Substitutions in a nanobody designed against a DUF4325 domain-containing protein

The target was a DUF4325 domain-containing protein from Methanospirillum, with the sequence: MNIKVITLTGEHCISVDDGQKIFDLVHPLLEKGEDVTLDFTDIHICASPFFNTAIGQLLRDIPIEQLQGHLKFVNLSPYGNQVAKKVISNAKEYYTNPNLQKAIDDTLLGIAESA

The starting nanobody, numbered sequentially along its chain, was: QVQLQESGGGLVQPGGSLRLSCAASGRILSIPAVSWFRQAPGKEREFVAVADFDLDYTFYADSVQGRFTVSRDDAKNTVYLQMNSLKPEDTAVYYCAITVAVTRGRLEQYWGQGTQVTVSS

Predicted starting complex, target first:
């Protein structure tokens, strides 16, 4: 399935809300094993909150190998590529490293108990 | 709940400088990103800048490139927009939009109420 990102987000891919729109569309398709292409034509600005929400979240329950096999980005600017690569690398490390995941979760649990 | 306090606006002469602040309080693990927008009377909201602090990467609208700088003070959970060489066309209400990490892998975005900047000749 080919998705023109600008039709969902407008010309800026910087917000959590816009990232969630992409995630909600892409996640069920990838769970079914369908191929998804995100087309970033005319997107001029990208930031990590968008990519963390749209793509990083997928690694919570979709293995990286499935993502690499079925999810493609086209027409992403060089800047957007740098952002996407870093976001995916960080998410991969977080979701495949139980010790890091536990350390972060323990910190958040400590905050919740203090409330 | 995260709350934002914006400050630093006001009236300034052309060529002058202002520093806008957007301070966050509440349950915040980190502030990985901020964006700034502005809206002049009778015009649509305009993108000004975005800073991705996790990637140490910042992008500015062409109209402000070289004059504006975004920064962060982690100890105070505060982000800044330093505005130099101000021009009358920079007159607008400025909004910060911060992205916070609240819980494990969860990002939330919060908008400030707006700060008036007026550059009068």
């Amino acid at each position: 399935m080919n998705i023109k990102v600008i039709t969902l987000t407008g010309e800026h891919c910087i917000s959590v809300d816009d990232g969630q729109k992409i995630f909600d569309l892409v996640h069920p398709l990838l769970e079914k094993g369908e191929d998804v292409t995100l087309d970033f034509t005319d997107i001029h600005i990208c930031a990590s909150p968008f990519f963390n929400t749209a793509i990083g979240q997928l690694l919570r329950d979709i293995p990286i190998e499935q993502l690499q096999g079925h999810l493609k980005f086209v027409n992403l600017s060089p800047y957007g590529n740098q952002v996407a690569k870093k976001v995916i690398s960080n998410a991969k490390e977080y979701y495949t490293n139980p010790n890091l995941q536990k350390a972060i979760d323990d910190t958040l649990l400590g905050i919740a108990e203090s409330a | 709940q995260v709350q934002l306090q914006e400050s630093g606006g006001g009236l300034v002469q052309p060529g002058g400088s202002l520093r806008l602040s957007c301070a966050a309080s509440g349950r915040i693990l980190s502030i990985p990103a901020v964006s700034w927008f502005r809206q002049a009377p009778g015009k649509e909201r305009e993108f000004v800048a975005v800073a991705d602090f996790d990637l140490d990467y910042t992008f500015y609208a062409d109209s402000v490139q070289g004059r504006f700088t975004v920064s962060r003070d982690d100890a105070k959970n505060t982000v800044y927009l330093q505005m130099n060489s101000l021009k009358p066309e920079d007159t607008a209400v400025y909004y910060c939009a911060i992205t916070v990490a609240v819980t494990r892998g969860r990002l939330e975005q919060y908008w400030g109420q707006g700060t008036q900047v007026t550059v009068s000749s």

All structures and binding effects described here were computed rather than measured.

Scoring the first candidate, Leu29Phe in the binder's CDR1 loop, suggested essentially unchanged binding to the target. Neither version could be placed reliably on the target, so no contacts could be assigned to the larger aromatic side chain. The starting nanobody remained the reference, the best design so far.

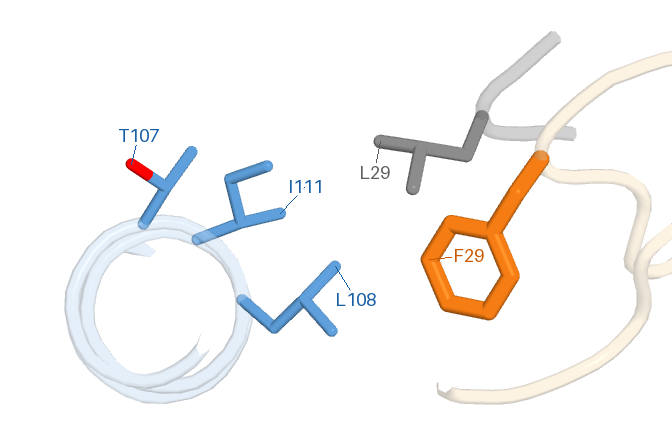
Leu29Phe is shown with target Thr107, Leu108 and Ile111, with the old side chain gray, the new one orange and target residues blue. Throughout, dashed lines are the polar contacts of just the one model drawn; a bond that most other predictions lack is treated as absent in the text.

Applied to the reference, Tyr57Trp in CDR2 and Gln109Trp in CDR3 were predicted to disfavor binding. The binding mode stayed uncertain with the two bulky indoles, leaving the loss unexplained.

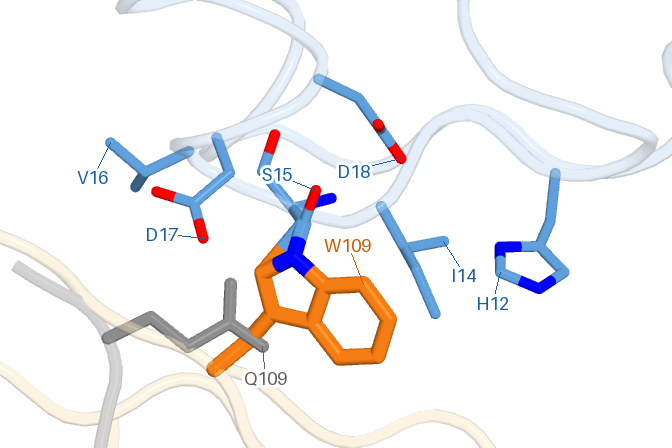
Gln109Trp is shown with target His12 and Ile14 to Asp18.

Introduced into CDR3, Leu107Val and Gln109Asn gave a lower predicted affinity. Both shortened a side chain while preserving its character, but there were no dependable contacts to interpret.

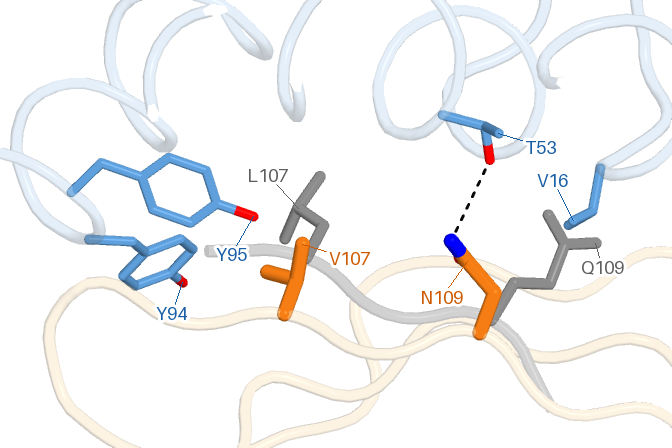
Leu107Val and Gln109Asn are shown with target Val16, Thr53, Tyr94 and Tyr95, the old binder overlaid on the new pose.

Scoring Thr99Ile with Arg104Lys, both in CDR3, suggested poorer binding. The pair removed a hydroxyl and exchanged a guanidinium for an amine, but the modelled complex was too uncertain to implicate either change.

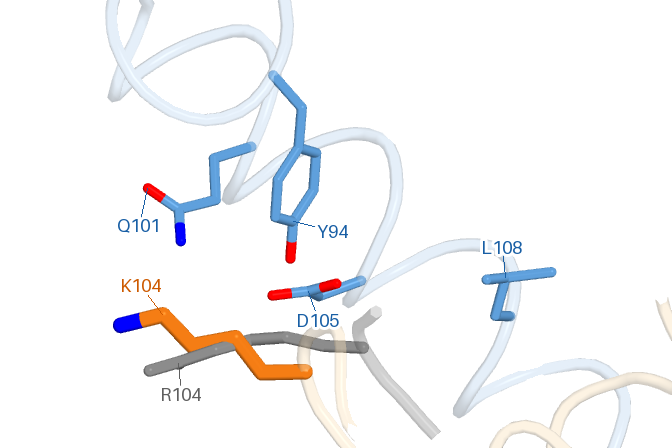
Arg104Lys is shown with target Tyr94, Gln101, Asp105 and Leu108.

Applied alone, Glu108Pro in CDR3 disfavored binding in the prediction. Proline removed a charge and restricted the backbone, though without a settled orientation the cause remained unknown.

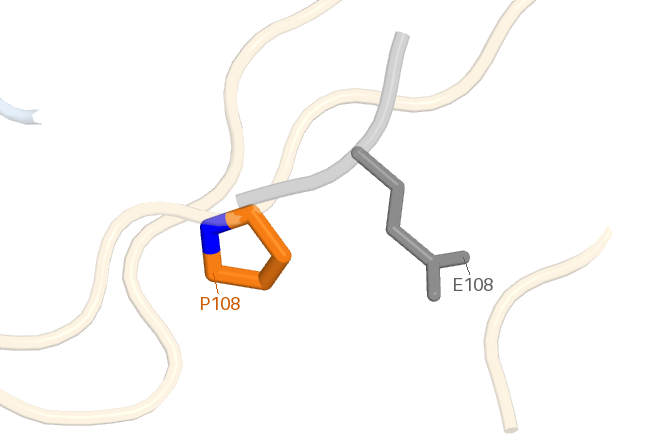
Glu108Pro is shown with no target residue near enough to draw.

Introduced together, Tyr57Ile in CDR2 and Gln109Asn in CDR3 compromised the computed affinity. Placement was again unreliable. Asn109 had now appeared in two poorer candidates, but never by itself.

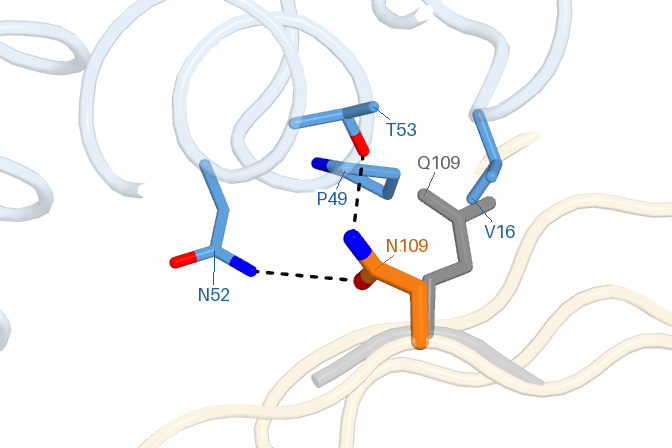
Gln109Asn is shown with target Val16, Pro49, Asn52 and Thr53, the old binder overlaid on the new pose.

Scoring Arg104Leu with Leu107Asn suggested weaker binding. One CDR3 position lost its charge and another became polar, with no trustworthy contacts to account for the result.

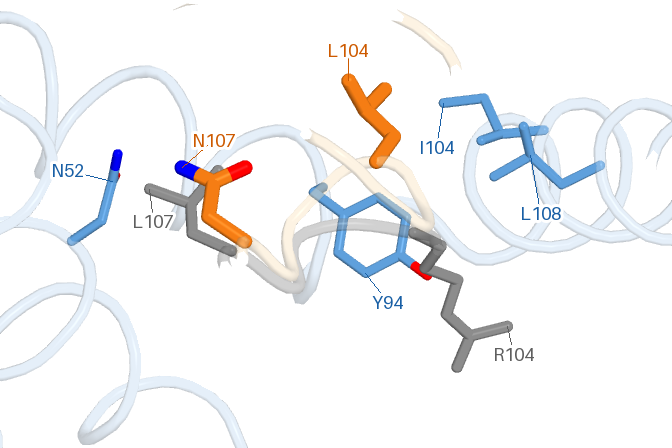
Arg104Leu and Leu107Asn are shown with target Asn52, Tyr94, Ile104 and Leu108, the old binder overlaid on the new pose.

Applied to the reference, Arg27Val in CDR1 was predicted to be about binding-neutral. The arginine had no assignable partner, whereas the valine rested against Ala112 in a target helix. This small nonpolar contact brought no evident advantage, and the substitution was not kept.

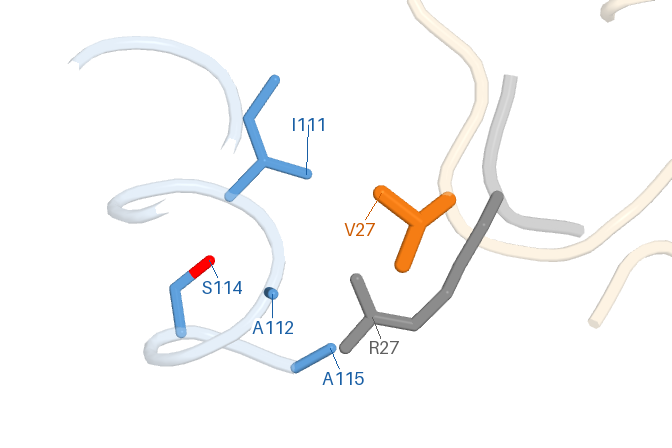
Arg27Val is shown with target Ile111, Ala112, Ser114 and Ala115.

Introduced into the binder, Arg27Ile in CDR1 and Asp52Trp in CDR2 reduced the expected affinity. Two charged residues became hydrophobic, but neither complex was defined well enough to explain the loss. The reference was still the starting nanobody.

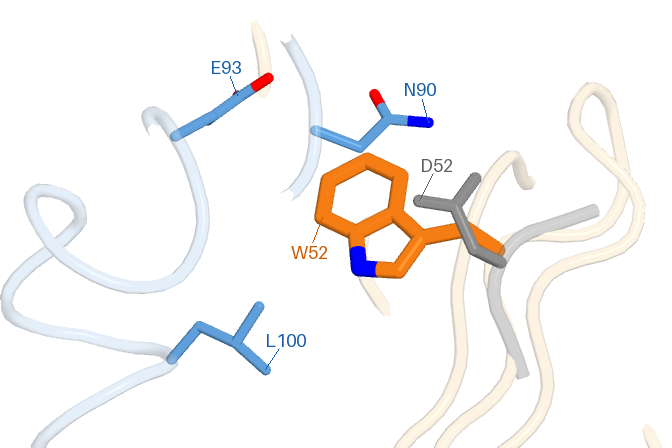
Asp52Trp is shown with target Asn90, Glu93 and Leu100, the old binder overlaid on the new pose.

Scoring Gly105Arg with Gln109Asp, both in CDR3, suggested better binding, and this candidate became the reference. The previously uncertain binder now took a defined position. Its Asp109 lay against target Ser15 and Val16 and hydrogen-bonded to the backbone of Val16 and Asp17, while its Arg105 only grazed target Arg60. A short carboxylate suits the exposed backbone amides at the start of a helix, which may have outweighed repulsion from target Asp17, although neither substitution was tested alone.

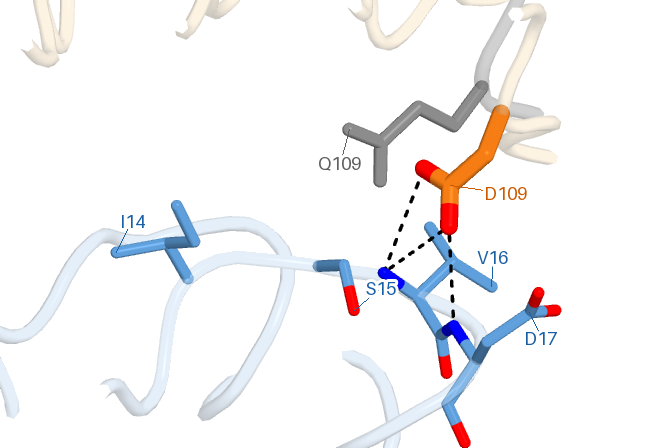
Gln109Asp is shown with target Ile14, Ser15, Val16 and Asp17.

Applied to this new reference, Tyr57Ser in CDR2 was roughly neutral for predicted binding and was not retained. The tyrosine had contacted target Tyr79 and Gln82, hydrogen-bonding to the latter. Serine lost Gln82 but still touched Tyr79 and formed a hydrogen bond to it, suggesting that the ring was dispensable.

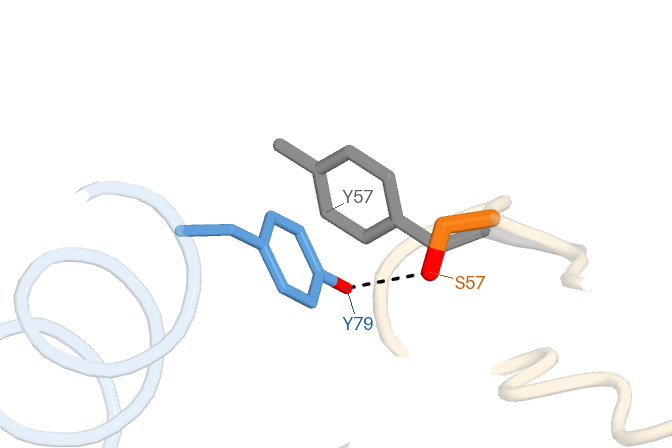
Tyr57Ser is shown with target Tyr79, the old binder overlaid on the new pose.

Introduced into CDR2, Asp52Val severely compromised the predicted affinity. The aspartate had sat against target Ala47 and hydrogen-bonded to both the backbone and side chain of target Ser48. With valine, whose side chain cannot form such bonds, the binder no longer had a reliable placement. Asp52 therefore appeared to be a polar anchor, and it stayed.

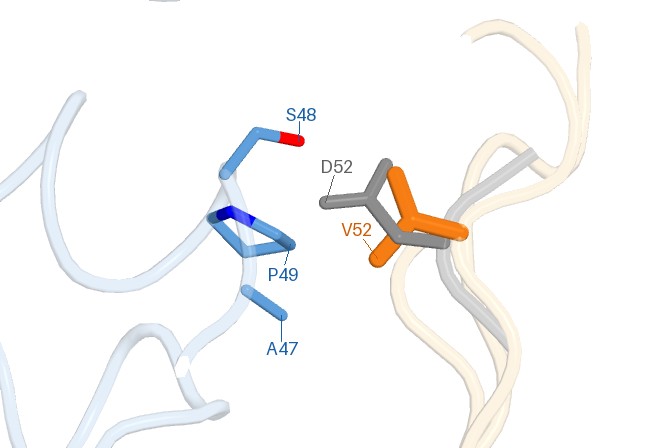
Asp52Val is shown with target Ala47, Ser48 and Pro49, the variant overlaid on the earlier pose.

Scoring Asp54Glu with Tyr57Arg, both in CDR2, suggested improved binding, and both were carried forward. Glu54 only brushed target Ser48, as the aspartate had. Arg57 kept the contact with target Tyr79 but lost the packing and hydrogen bond to Gln82. Arginine can pair favorably with an aromatic ring, but the contacts did not clearly explain the gain.

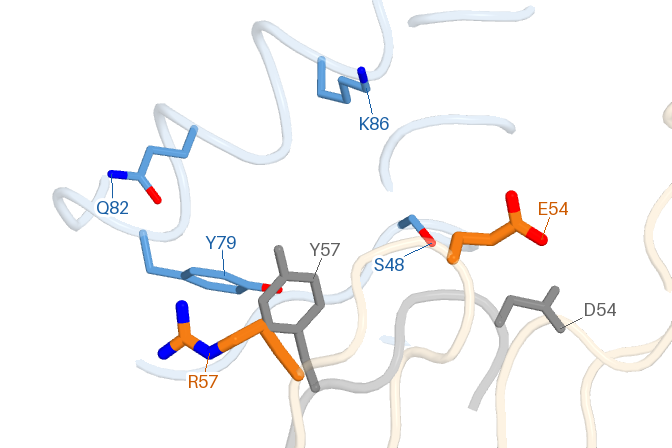
Asp54Glu and Tyr57Arg are shown with target Ser48, Tyr79, Gln82 and Lys86.

Applied to the updated reference, Phe59Met in CDR2 and Asp109Tyr in CDR3 disfavored modelled binding and were dropped. Methionine met the same target residues as phenylalanine, Ile45 and Tyr79. Tyr109 stayed against target Ser15 and Val16 and removed the like-charge pairing with Asp17, but lost the hydrogen bonds to the target backbone. That loss was a plausible cause, although removing the Phe59 ring could also have contributed.

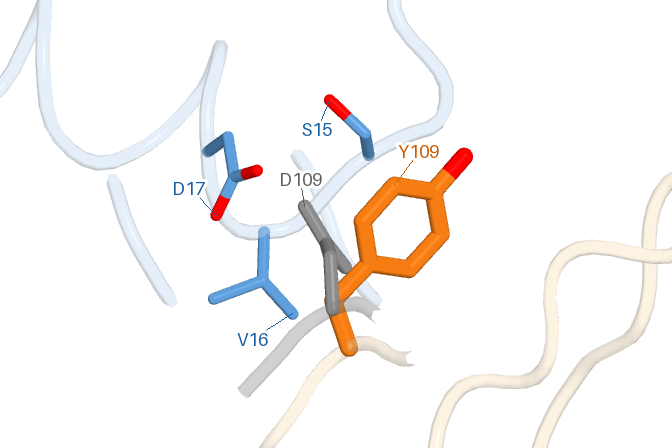
Asp109Tyr is shown with target Ser15, Val16 and Asp17.

Introduced together, Val50Ala in CDR2 and Asp109Glu in CDR3 gave a poorer computed affinity, leaving the reference unchanged. Alanine scarcely reached target Ile14, against which valine had packed. Glu109 remained near the negative charge of target Asp17 but lost the aspartate's packing and backbone hydrogen bonds, perhaps because it was one methylene too long. A new contact between binder Arg104 and target Ile104 apparently did not offset these losses.

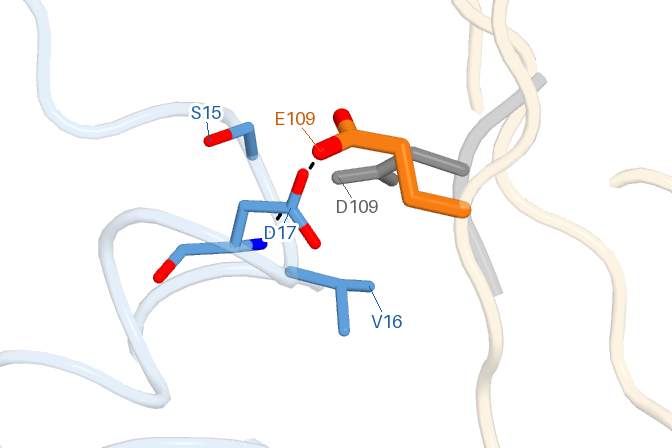
Asp109Glu is shown with target Ser15, Val16 and Asp17.

Scoring Leu55Met in CDR2 suggested much better binding, and the substitution was kept. Leucine had lain against Val83 and Lys86 on a target helix, and methionine retained both while also reaching Gln82. Elsewhere, the backbone of binder Glu54 gained a hydrogen bond to target Lys86, and binder Arg104 met target Ile104. The longer, unbranched side chain probably followed the helix surface more closely and may have let neighboring residues settle.

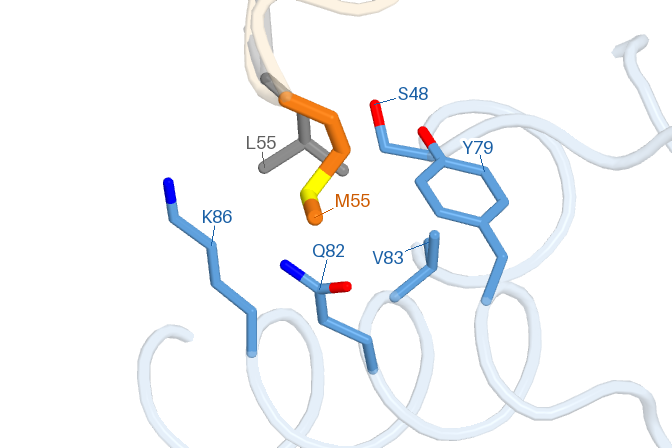
Leu55Met is shown with target Ser48, Tyr79, Gln82, Val83 and Lys86.

This candidate was the best overall and was predicted to bind far better than the starting nanobody, through a confidently modelled interface. It carried Asp54Glu, Leu55Met, Tyr57Arg, Gly105Arg and Gln109Asp, giving the sequence: QVQLQESGGGLVQPGGSLRLSCAASGRILSIPAVSWFRQAPGKEREFVAVADFEMDRTFYADSVQGRFTVSRDDAKNTVYLQMNSLKPEDTAVYYCAITVAVTRRRLEDYWGQGTQVTVSS

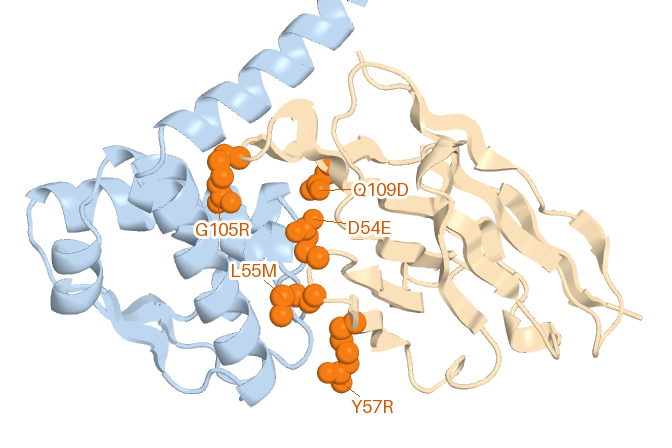
The final complex is shown with the target pale blue, the binder pale orange and the side chains that differ from the start as orange spheres.

Taken together, the predictions favored a binder with two short carboxylates bonded to the target backbone: Asp52 at target Ser48, and Asp109 at target Val16 and Asp17. They also favored a flexible hydrophobic side chain, methionine rather than leucine, at binder position 55 against target Gln82, Val83 and Lys86. Binder position 57 was more permissive, with tyrosine, serine and arginine each reaching target Tyr79.

Much of the remaining interface was nonpolar. Binder Val50 covered target Ile14, framework Phe47 met target His12 and Ile45, and binder Phe59 bridged target Ile45 and Tyr79. Binder Ala33, Thr99 and Leu107 gathered around target Pro49. Two long CDR3 arginines also contributed contacts in the final model, though neither was varied alone: Arg104 lay against target Tyr94 and Ile104, and Arg105 now hydrogen-bonded to target Asn52 while lying along Ala91, Tyr94 and Tyr95. The predictions argued against a hydrophobic residue at binder position 52 and, less firmly because the evidence came from paired substitutions, against lengthening Asp109 or replacing Val50, Phe59 or Leu107 with smaller side chains.